An arginine on a target loop formed the most distinctive part of this site, with side chains from three strands of an 85-residue minibinder gathered around it. The target was a collagenase NC10/endostatin domain-containing protein from Neognathae. All structures and outcomes here came from computation, and none was measured experimentally.

Target sequence: MGRGGQLSPDRPPCPSQRQTWVFRSKELMLRSGSSVPEGSLVYVQEGSNAFLRTPRGWSRLLVPCWEWGREGATMWLAPPNCSSALRLVALNVPLSGDMSGIRGADLQCYRQSQEARLYGTFRAFLSAPSQDLASIVKRTDRTLPIVNLKGQLLARSWSSLLQSQAGAAPRSPIYTFNGRNVLTDALWPRRLAWHGSTPRGGHAQRRDCQGWRSSGPGGGLAAPLGQGRLLAGRRHNCSEALVVLCVEVAFPYRHMW

Starting binder: GTFRSPSGRFTIIIDAIDHPADPEALRELRRILRAAARPGSPLEELADHLDRAVEEARRRGVRRALVIILGEENRVLAAFLAEIN

Co-folded model of the target and the binder:
Amino acid sequence: MGRGGQLSPDRPPCPSQRQTWVFRSKELMLRSGSSVPEGSLVYVQEGSNAFLRTPRGWSRLLVPCWEWGREGATMWLAPPNCSSALRLVALNVPLSGDMSGIRGADLQCYRQSQEARLYGTFRAFLSAPSQDLASIVKRTDRTLPIVNLKGQLLARSWSSLLQSQAGAAPRSPIYTFNGRNVLTDALWPRRLAWHGSTPRGGHAQRRDCQGWRSSGPGGGLAAPLGQGRLLAGRRHNCSEALVVLCVEVAFPYRHMW
Amino acid sequence: GTFRSPSGRFTIIIDAIDHPADPEALRELRRILRAAARPGSPLEELADHLDRAVEEARRRGVRRALVIILGEENRVLAAFLAEIN
């Protein structure tokens, strides 16, 4: 029965009574965790982000831009810090089709995101028999734009990314967790990314390097990067070392105001 | 649709959707921008451009939309679901 337990987001009253803490950097905020009471709203000047102090640590708040822009409007050139988006990031090195399955690929996405000190959970941008790529982003987040690590638009939404529509978002760089541009860096001469998916984001049978467990005979679907069609492409030899992408899957942060 | 400002400083994307959207989002954003904008400033340019983009979307029959506002280098400044009214 537990699958139907829903806590729908409501429209809570505006939280006008919150205590606001301000830190110059996230590192300072993290070091001060024991001093910041649970439930406090915290603003970090570096990066213009807001956080809520929770029992388990910190939760990054996604708020409407106009609330943050109101304070920045007296400084008209300051960008709002309230954009809601999902990040798409490449693993730091190319991988063959043998990634020890989806779990191995997900583990690399997780580890490299932690090394880069990024909040959020990153999952591998792959389909396999156990998982359709289309399903890894929950339905309520599928309208969020997809951005790179610099906040530059890569796709208008998860849904439009999977539909591969003509006239997609402008071409922006795709960065690795350690900041390298996979479109220009020599470590990725082929500029191809594994996905193993049909154009609709489902599992493409027998085109996923045996569930990402083989660098031998067979094939995997991969797409050229930089063309805005991440689920296009054709079969490639699983011995090839290609780009592996990771996508930020959103946490339920909309219940905090 | 995609709407570039005359200076190229801003780009507004308005994509029609068919699911629920915030009826207050565009009105509040316009109010905030107009209250903060100085004459001739980038905020005034953004507010004017937003008005033009929304009017064109309304003329095309768009009732609800995903709105994305981009700054220079395609940096996302805002993204939200809004009713066009």
């Amino acid at each position: 029965m537990g699958r139907g337990g829903q806590l729908s987001p409501d429209r809570p009253p505006c939280p006008s009574q919150r205590q606001t803490w301000v830190f110059r950097s996230k590192e300072l905020m993290l070091r001060s965790g024991s001093s910041v009471p649970e439930g406090s709203l915290v603003y970090v000047q570096e990066g213009s982000n807001a956080f809520l102090r929770t029992p388990r640590g910190w939760s990054r708040l996604l708020v409407p831009c106009w609330e943050w822009g109101r304070e920045g409007a007296t400084m008209w050139l300051a960008p709002p810090n309230c954009s809601s988006a999902l990040r798409l990031v490449a693993l730091n090195v190319p991988l063959s089709g043998d990634m020890s399955g989806i779990r191995g690929a997900d583990l690399q996405c997780y580890r490299q995101s932690q090394e880069a000190r990024l909040y959020g959970t990153f999952r591998a941008f792959l389909s396999a028999p156990s998982q359709d790529l289309a399903s890894i982003v929950k339905r309520t987040d599928r309208t969020l734009p997809i951005v790179n690590l610099k906040g530059q638009l890569l796709a208008r939404s998860w849904s439009s990314l999977l539909q591969s529509q003509a006239g997609a978002a402008p071409r922006s760089p795709i960065y690795t967790f350690n900041g390298r541009n996979v479109l220009t860096d020599a470590l990725w001469p082929r500029r191809l990314a594994w996905h193993g998916s049909t154009p609709r984001g489902g599992h493409a049978q027998r085109r996923d390097c045996q569930g990402w467990r083989s660098s031998g005979p067979g094939g995997g679907l991969a797409a050229p990067l930089g063309q805005g069609r991440l689920l296009a492409g054709r079969r490639h030899n699983c011995s090839e070392a290609l780009v592996v992408l990771c996508v930020e899957v959103a946490f339920p942060y909309r219940h905090m105001w | 649709g995609t709407f570039r400002s005359p200076s190229g400083r801003f780009t507004i994307i308005i994509d029609a959707i068919d699911h629920p959207a915030d009826p207050e989002a565009l009105r509040e954003l316009r109010r905030i921008l107009r209250a903060a904008a100085r004459p001739g400033s980038p905020l005034e340019e953004l507010a004017d451009h937003l008005d033009r983009a929304v009017e064109e979307a309304r003329r095309r029959g768009v009732r609800r939309a995903l709105v994305i506002i981009l700054g220079e280098e395609n940096r996302v400044l805002a993204a939200f679901l809004a009713e066009i009214n």

That arginine, Arg156, met the binder's Thr2, Ile13, Asp15 and Ile68. Nearby, binder strand 4 ran along the target's Lys150 to Leu153, while two binder helices touched the target's Trp66 and Trp76.

## Step 1: V76A

V76A was predicted to impair binding severely. Val76, on binder strand 4, had packed against the target's Val147 and Leu153 and hydrogen-bonded to Gly151, backbone to backbone. The variant could not be placed reliably. Alanine can make the same backbone bond, so the missing hydrophobic bulk probably mattered.

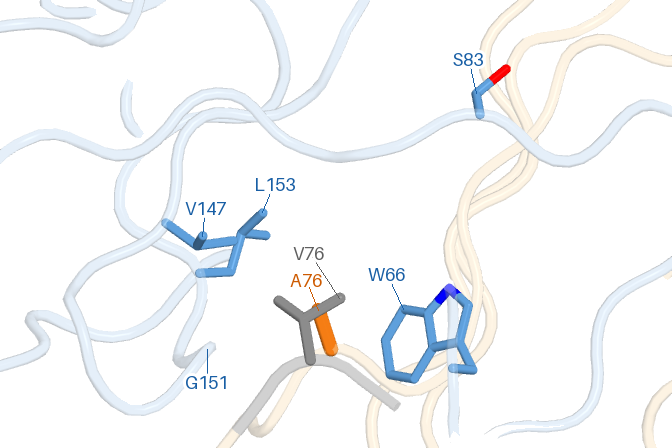
V76A near the target's Val147, Gly151 and Leu153, with the old side chain gray, the new one orange and target residues blue. The close-ups each come from a single predicted structure, whose polar contacts are dashed; the text counts only contacts that most of the models share.

## Step 2: R31A and N74D

Together, R31A and N74D left predicted binding essentially unchanged, and neither was kept. Binder position 31, on helix 1, had no consistent target contact either way. On strand 4, Asp74 preserved asparagine's backbone bond to the target's Leu153 and its packing on Pro170, interactions that need no side-chain amide.

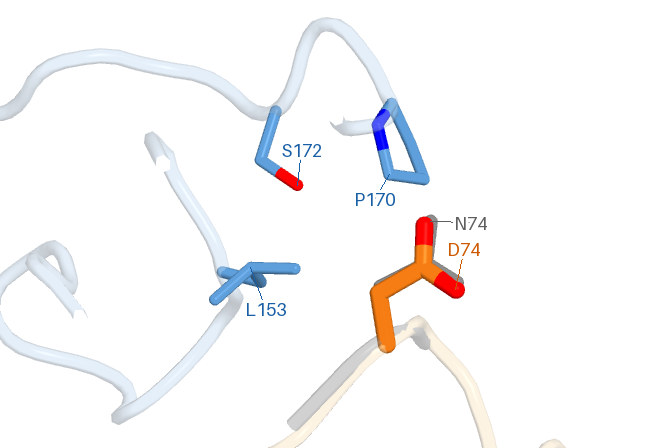
N74D beside the target's Leu153, Pro170 and Ser172.

## Step 3: E28D

With E28D, the modelled interaction stayed about as strong, and the mutation was dropped. Glu28, on binder helix 1, had no stable partner, and the shorter aspartate only grazed the target's Arg60, apparently too little for their opposite charges to help.

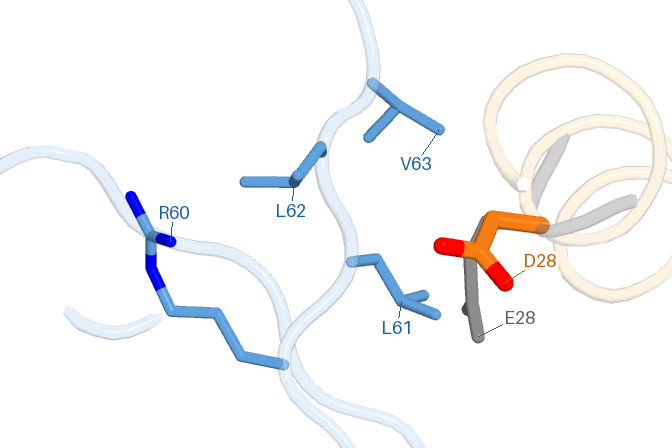
E28D near the target's Arg60 and Leu62.

## Step 4: A79I

A79I gave a far poorer predicted binder. Ala79, on strand 4, had rested against the target's Pro145, whereas the isoleucine variant found no dependable position. A bulky, branched side chain probably did not fit against the proline ring.

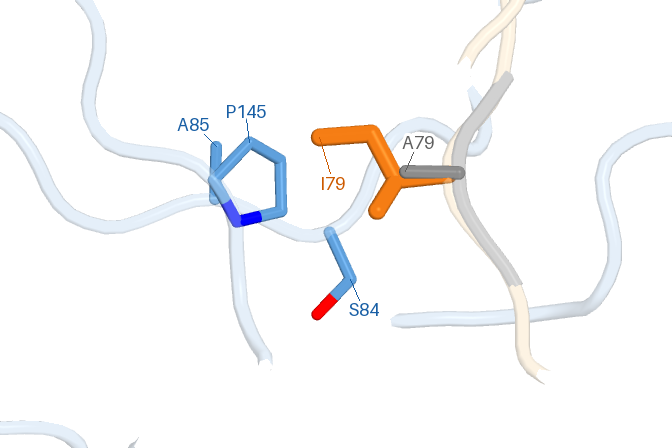
A79I overlaid on the earlier pose, near the target's Ser84 and Pro145.

## Step 5: L70F

The modelled interaction became much weaker with L70F. Leu70, on binder strand 3, had packed against the target's Leu153, and with phenylalanine no convincing complex emerged. Both residues are hydrophobic, suggesting that the larger, rigid ring was the wrong shape here.

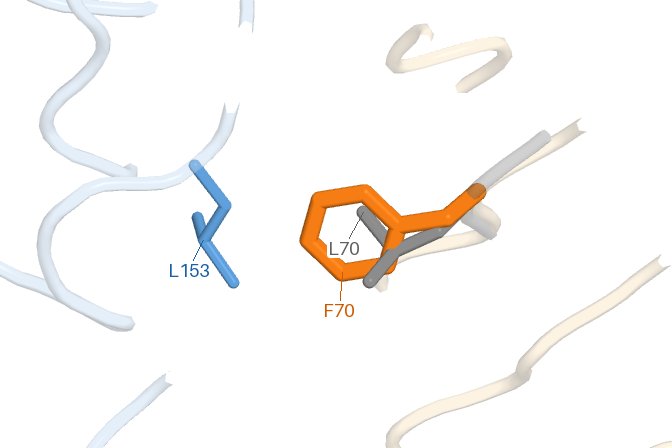
L70F overlaid on the earlier pose, beside the target's Leu153.

## Step 6: R31K

R31K made no appreciable difference to predicted binding and was set aside. Neither positively charged side chain engaged the target consistently from helix 1. The binder shifted and its Asn74 lost contact with the target's Pro170, suggesting that this contact was dispensable.

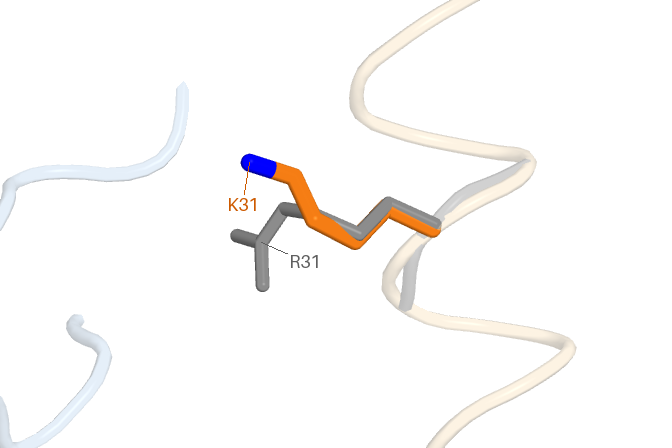
R31K, with no target residue close enough to be drawn.

## Step 7: G1M and L43P

G1M and L43P together were predicted to improve binding, and both entered the working design. On binder strand 1, Met1 brushed the target's Arg156, where glycine had made no lasting contact. On helix 2, Leu43 had packed against the target's Trp76; in the shifted pose, Pro43 lay against its Trp68 instead. Proline rings often stack well on tryptophan, but neither mutation was tested alone.

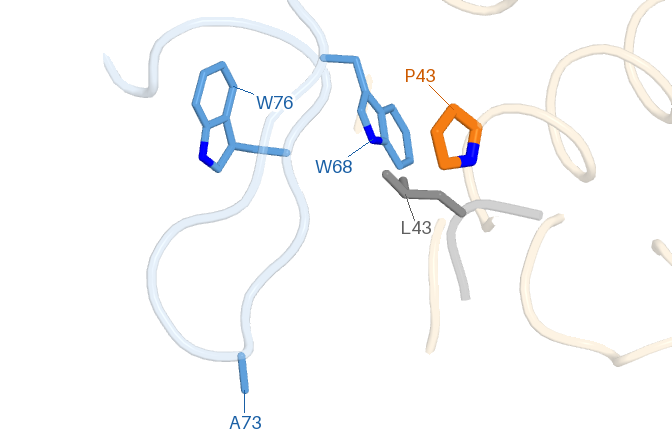
L43P near the target's Trp68 and Trp76.

## Step 8: A25L

A25L weakened the modelled interaction relative to the new working design. Ala25, on helix 1, had lightly touched the target's Trp66, but leucine found no regular partner. As the binder moved, its Ile32 gained contact with the target's Leu41, while its Thr2 lost the hydrogen bond to Arg156, possibly a poor exchange.

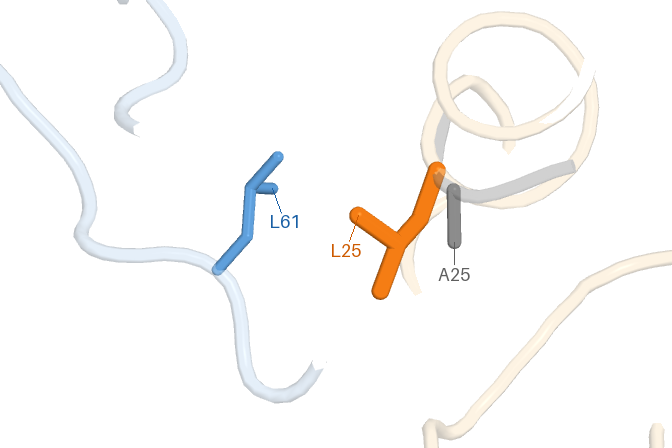
A25L near the target's Leu61.

## Step 9: D15W and N74Q

Combining D15W with N74Q produced a much poorer predicted binder. Asp15, on strand 2, had packed against the target's Arg156 and formed a salt bridge with it, while Asn74 had bonded to the target's Leu153 through the backbone. The variant's placement was uncertain. Losing the charge pair was a plausible cause, though the two mutations could not be separated.

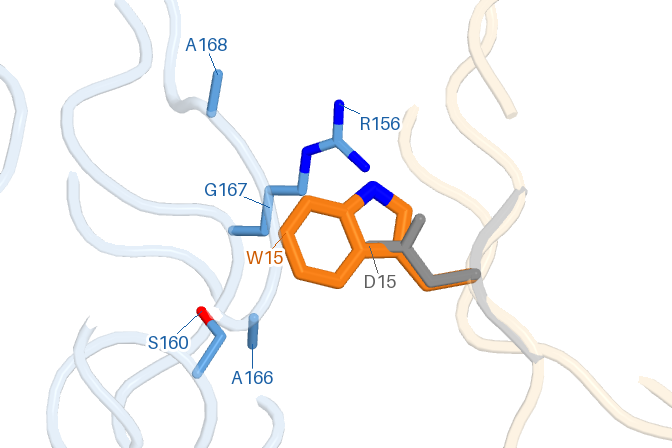
D15W overlaid on the earlier pose, near the target's Arg156 and Ser160.

## Step 10: D15I

On its own, D15I was predicted to impair binding sharply. Isoleucine cannot reproduce aspartate's salt bridge to the target's Arg156, and again no reliable complex formed. Both replacements at binder position 15 had removed the negative charge, pointing to a need for it opposite the arginine.

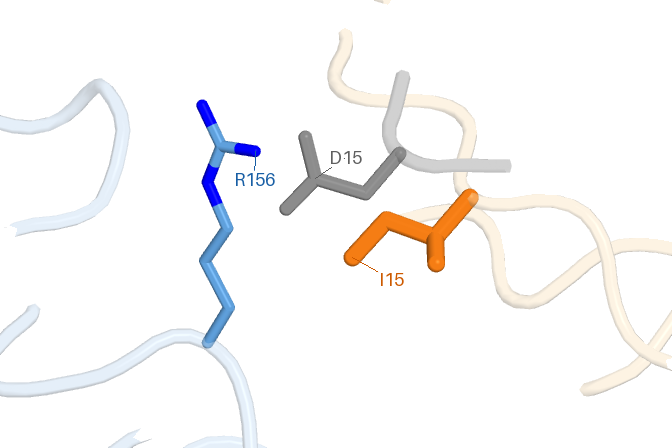
D15I beside the target's Arg156.

## Step 11: I13Q

I13Q made the modelled interaction far weaker. Ile13, on binder strand 2, had packed against the target's Arg156; glutamine still did so and added a hydrogen bond. The contacts therefore did not explain the loss. Perhaps isoleucine better supported the strand or better covered the arginine's aliphatic stem.

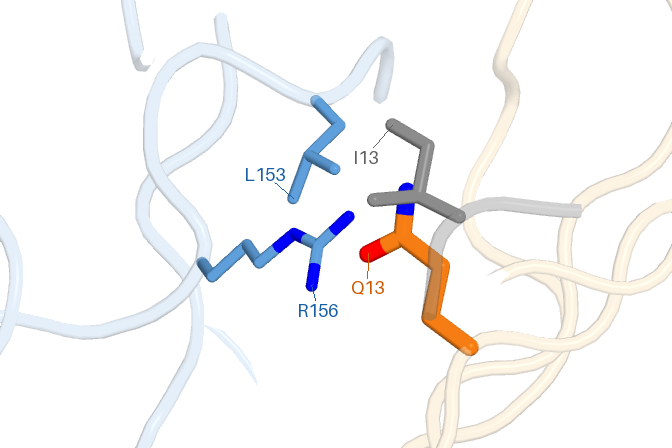
I13Q near the target's Leu153 and Arg156.

## Step 12: A79S

A79S yielded a better predicted binder and was carried forward. Serine packed against the target's Pro145, as alanine had, in a shifted pose. No new hydrogen bond from it appeared to explain the gain, but alongside the isoleucine result, this suggested that binder position 79 needed to stay small.

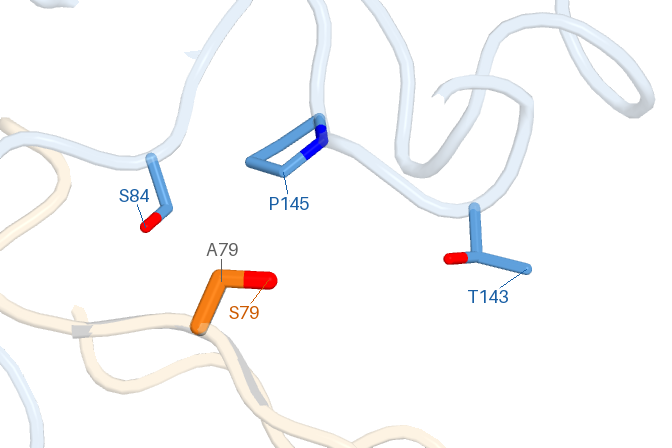
A79S near the target's Ser84, Thr143 and Pro145.

## Step 13: L66N

The modelled interaction grew stronger with L66N, which joined the working design. Leu66, on binder strand 3, had only skimmed the target's Thr143 and Arg156. Asparagine hydrogen-bonded to the Thr143 backbone, giving a polar group a polar partner. That probably outweighed the lost packing between the binder's Ala78 and the target's Trp66.

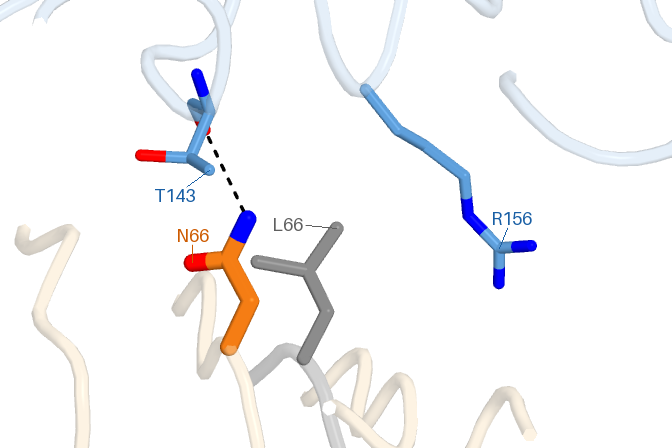
L66N near the target's Thr143 and Arg156.

## Step 14: E24V and I68M

E24V with I68M was predicted to impair binding, and neither was kept. Binder position 24, on helix 1, had no persistent target contact before or after. On strand 3, Ile68 had packed against the target's Arg156; methionine also reached Pro145 and Leu153, and the binder's Val76 gained contact with Pro145. The added packing did not explain the decline, and neither mutation could be singled out.

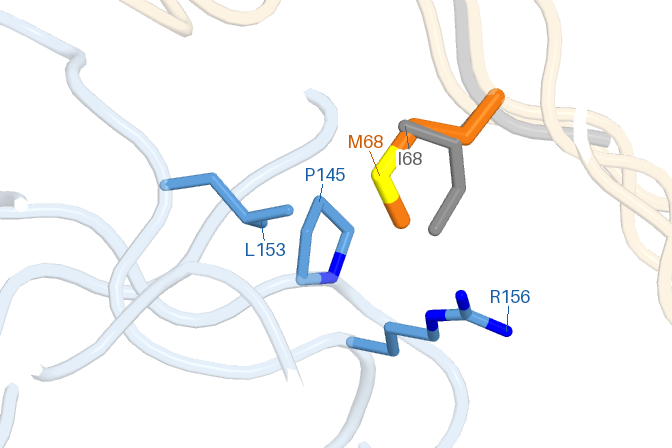
I68M among the target's Pro145, Leu153 and Arg156.

## The final design

The best design overall carried G1M, L43P, L66N and A79S. It was a far better predicted binder than the start, with a confidently modelled interface.

Final binder: MTFRSPSGRFTIIIDAIDHPADPEALRELRRILRAAARPGSPPEELADHLDRAVEEARRRGVRRANVIILGEENRVLASFLAEIN

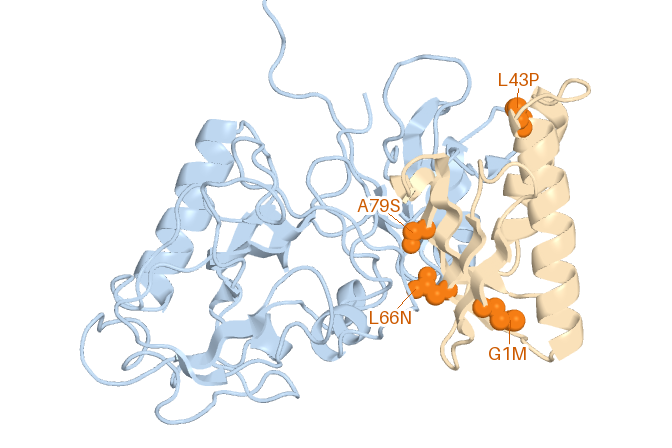
The final complex, with the target pale blue, the binder pale orange and side chains that differ from the start as orange spheres.

The predictions favored surrounding the target's Arg156 with an acidic residue at binder position 15, isoleucines at 13 and 68, and a hydrogen bond from Thr2. They favored pairing strand 4 with the backbone of the target's Gly151 and Leu153, with the binder's Val76 and Leu70 covering the hydrophobic patch at Val147 and Leu153. Opposite the target's Pro145 and Thr143, they preferred a small serine at 79 and a hydrogen-bonding asparagine at 66. The binder's Pro43 against the target's Trp68 also belonged to the favored design, though it was tested only with Met1.

The changes to avoid, by these predictions, were removing the charge at binder position 15, making 13 polar, shrinking 76, and adding bulk at 25, 70 or 79. Extra contacts alone did not guarantee stronger predicted binding.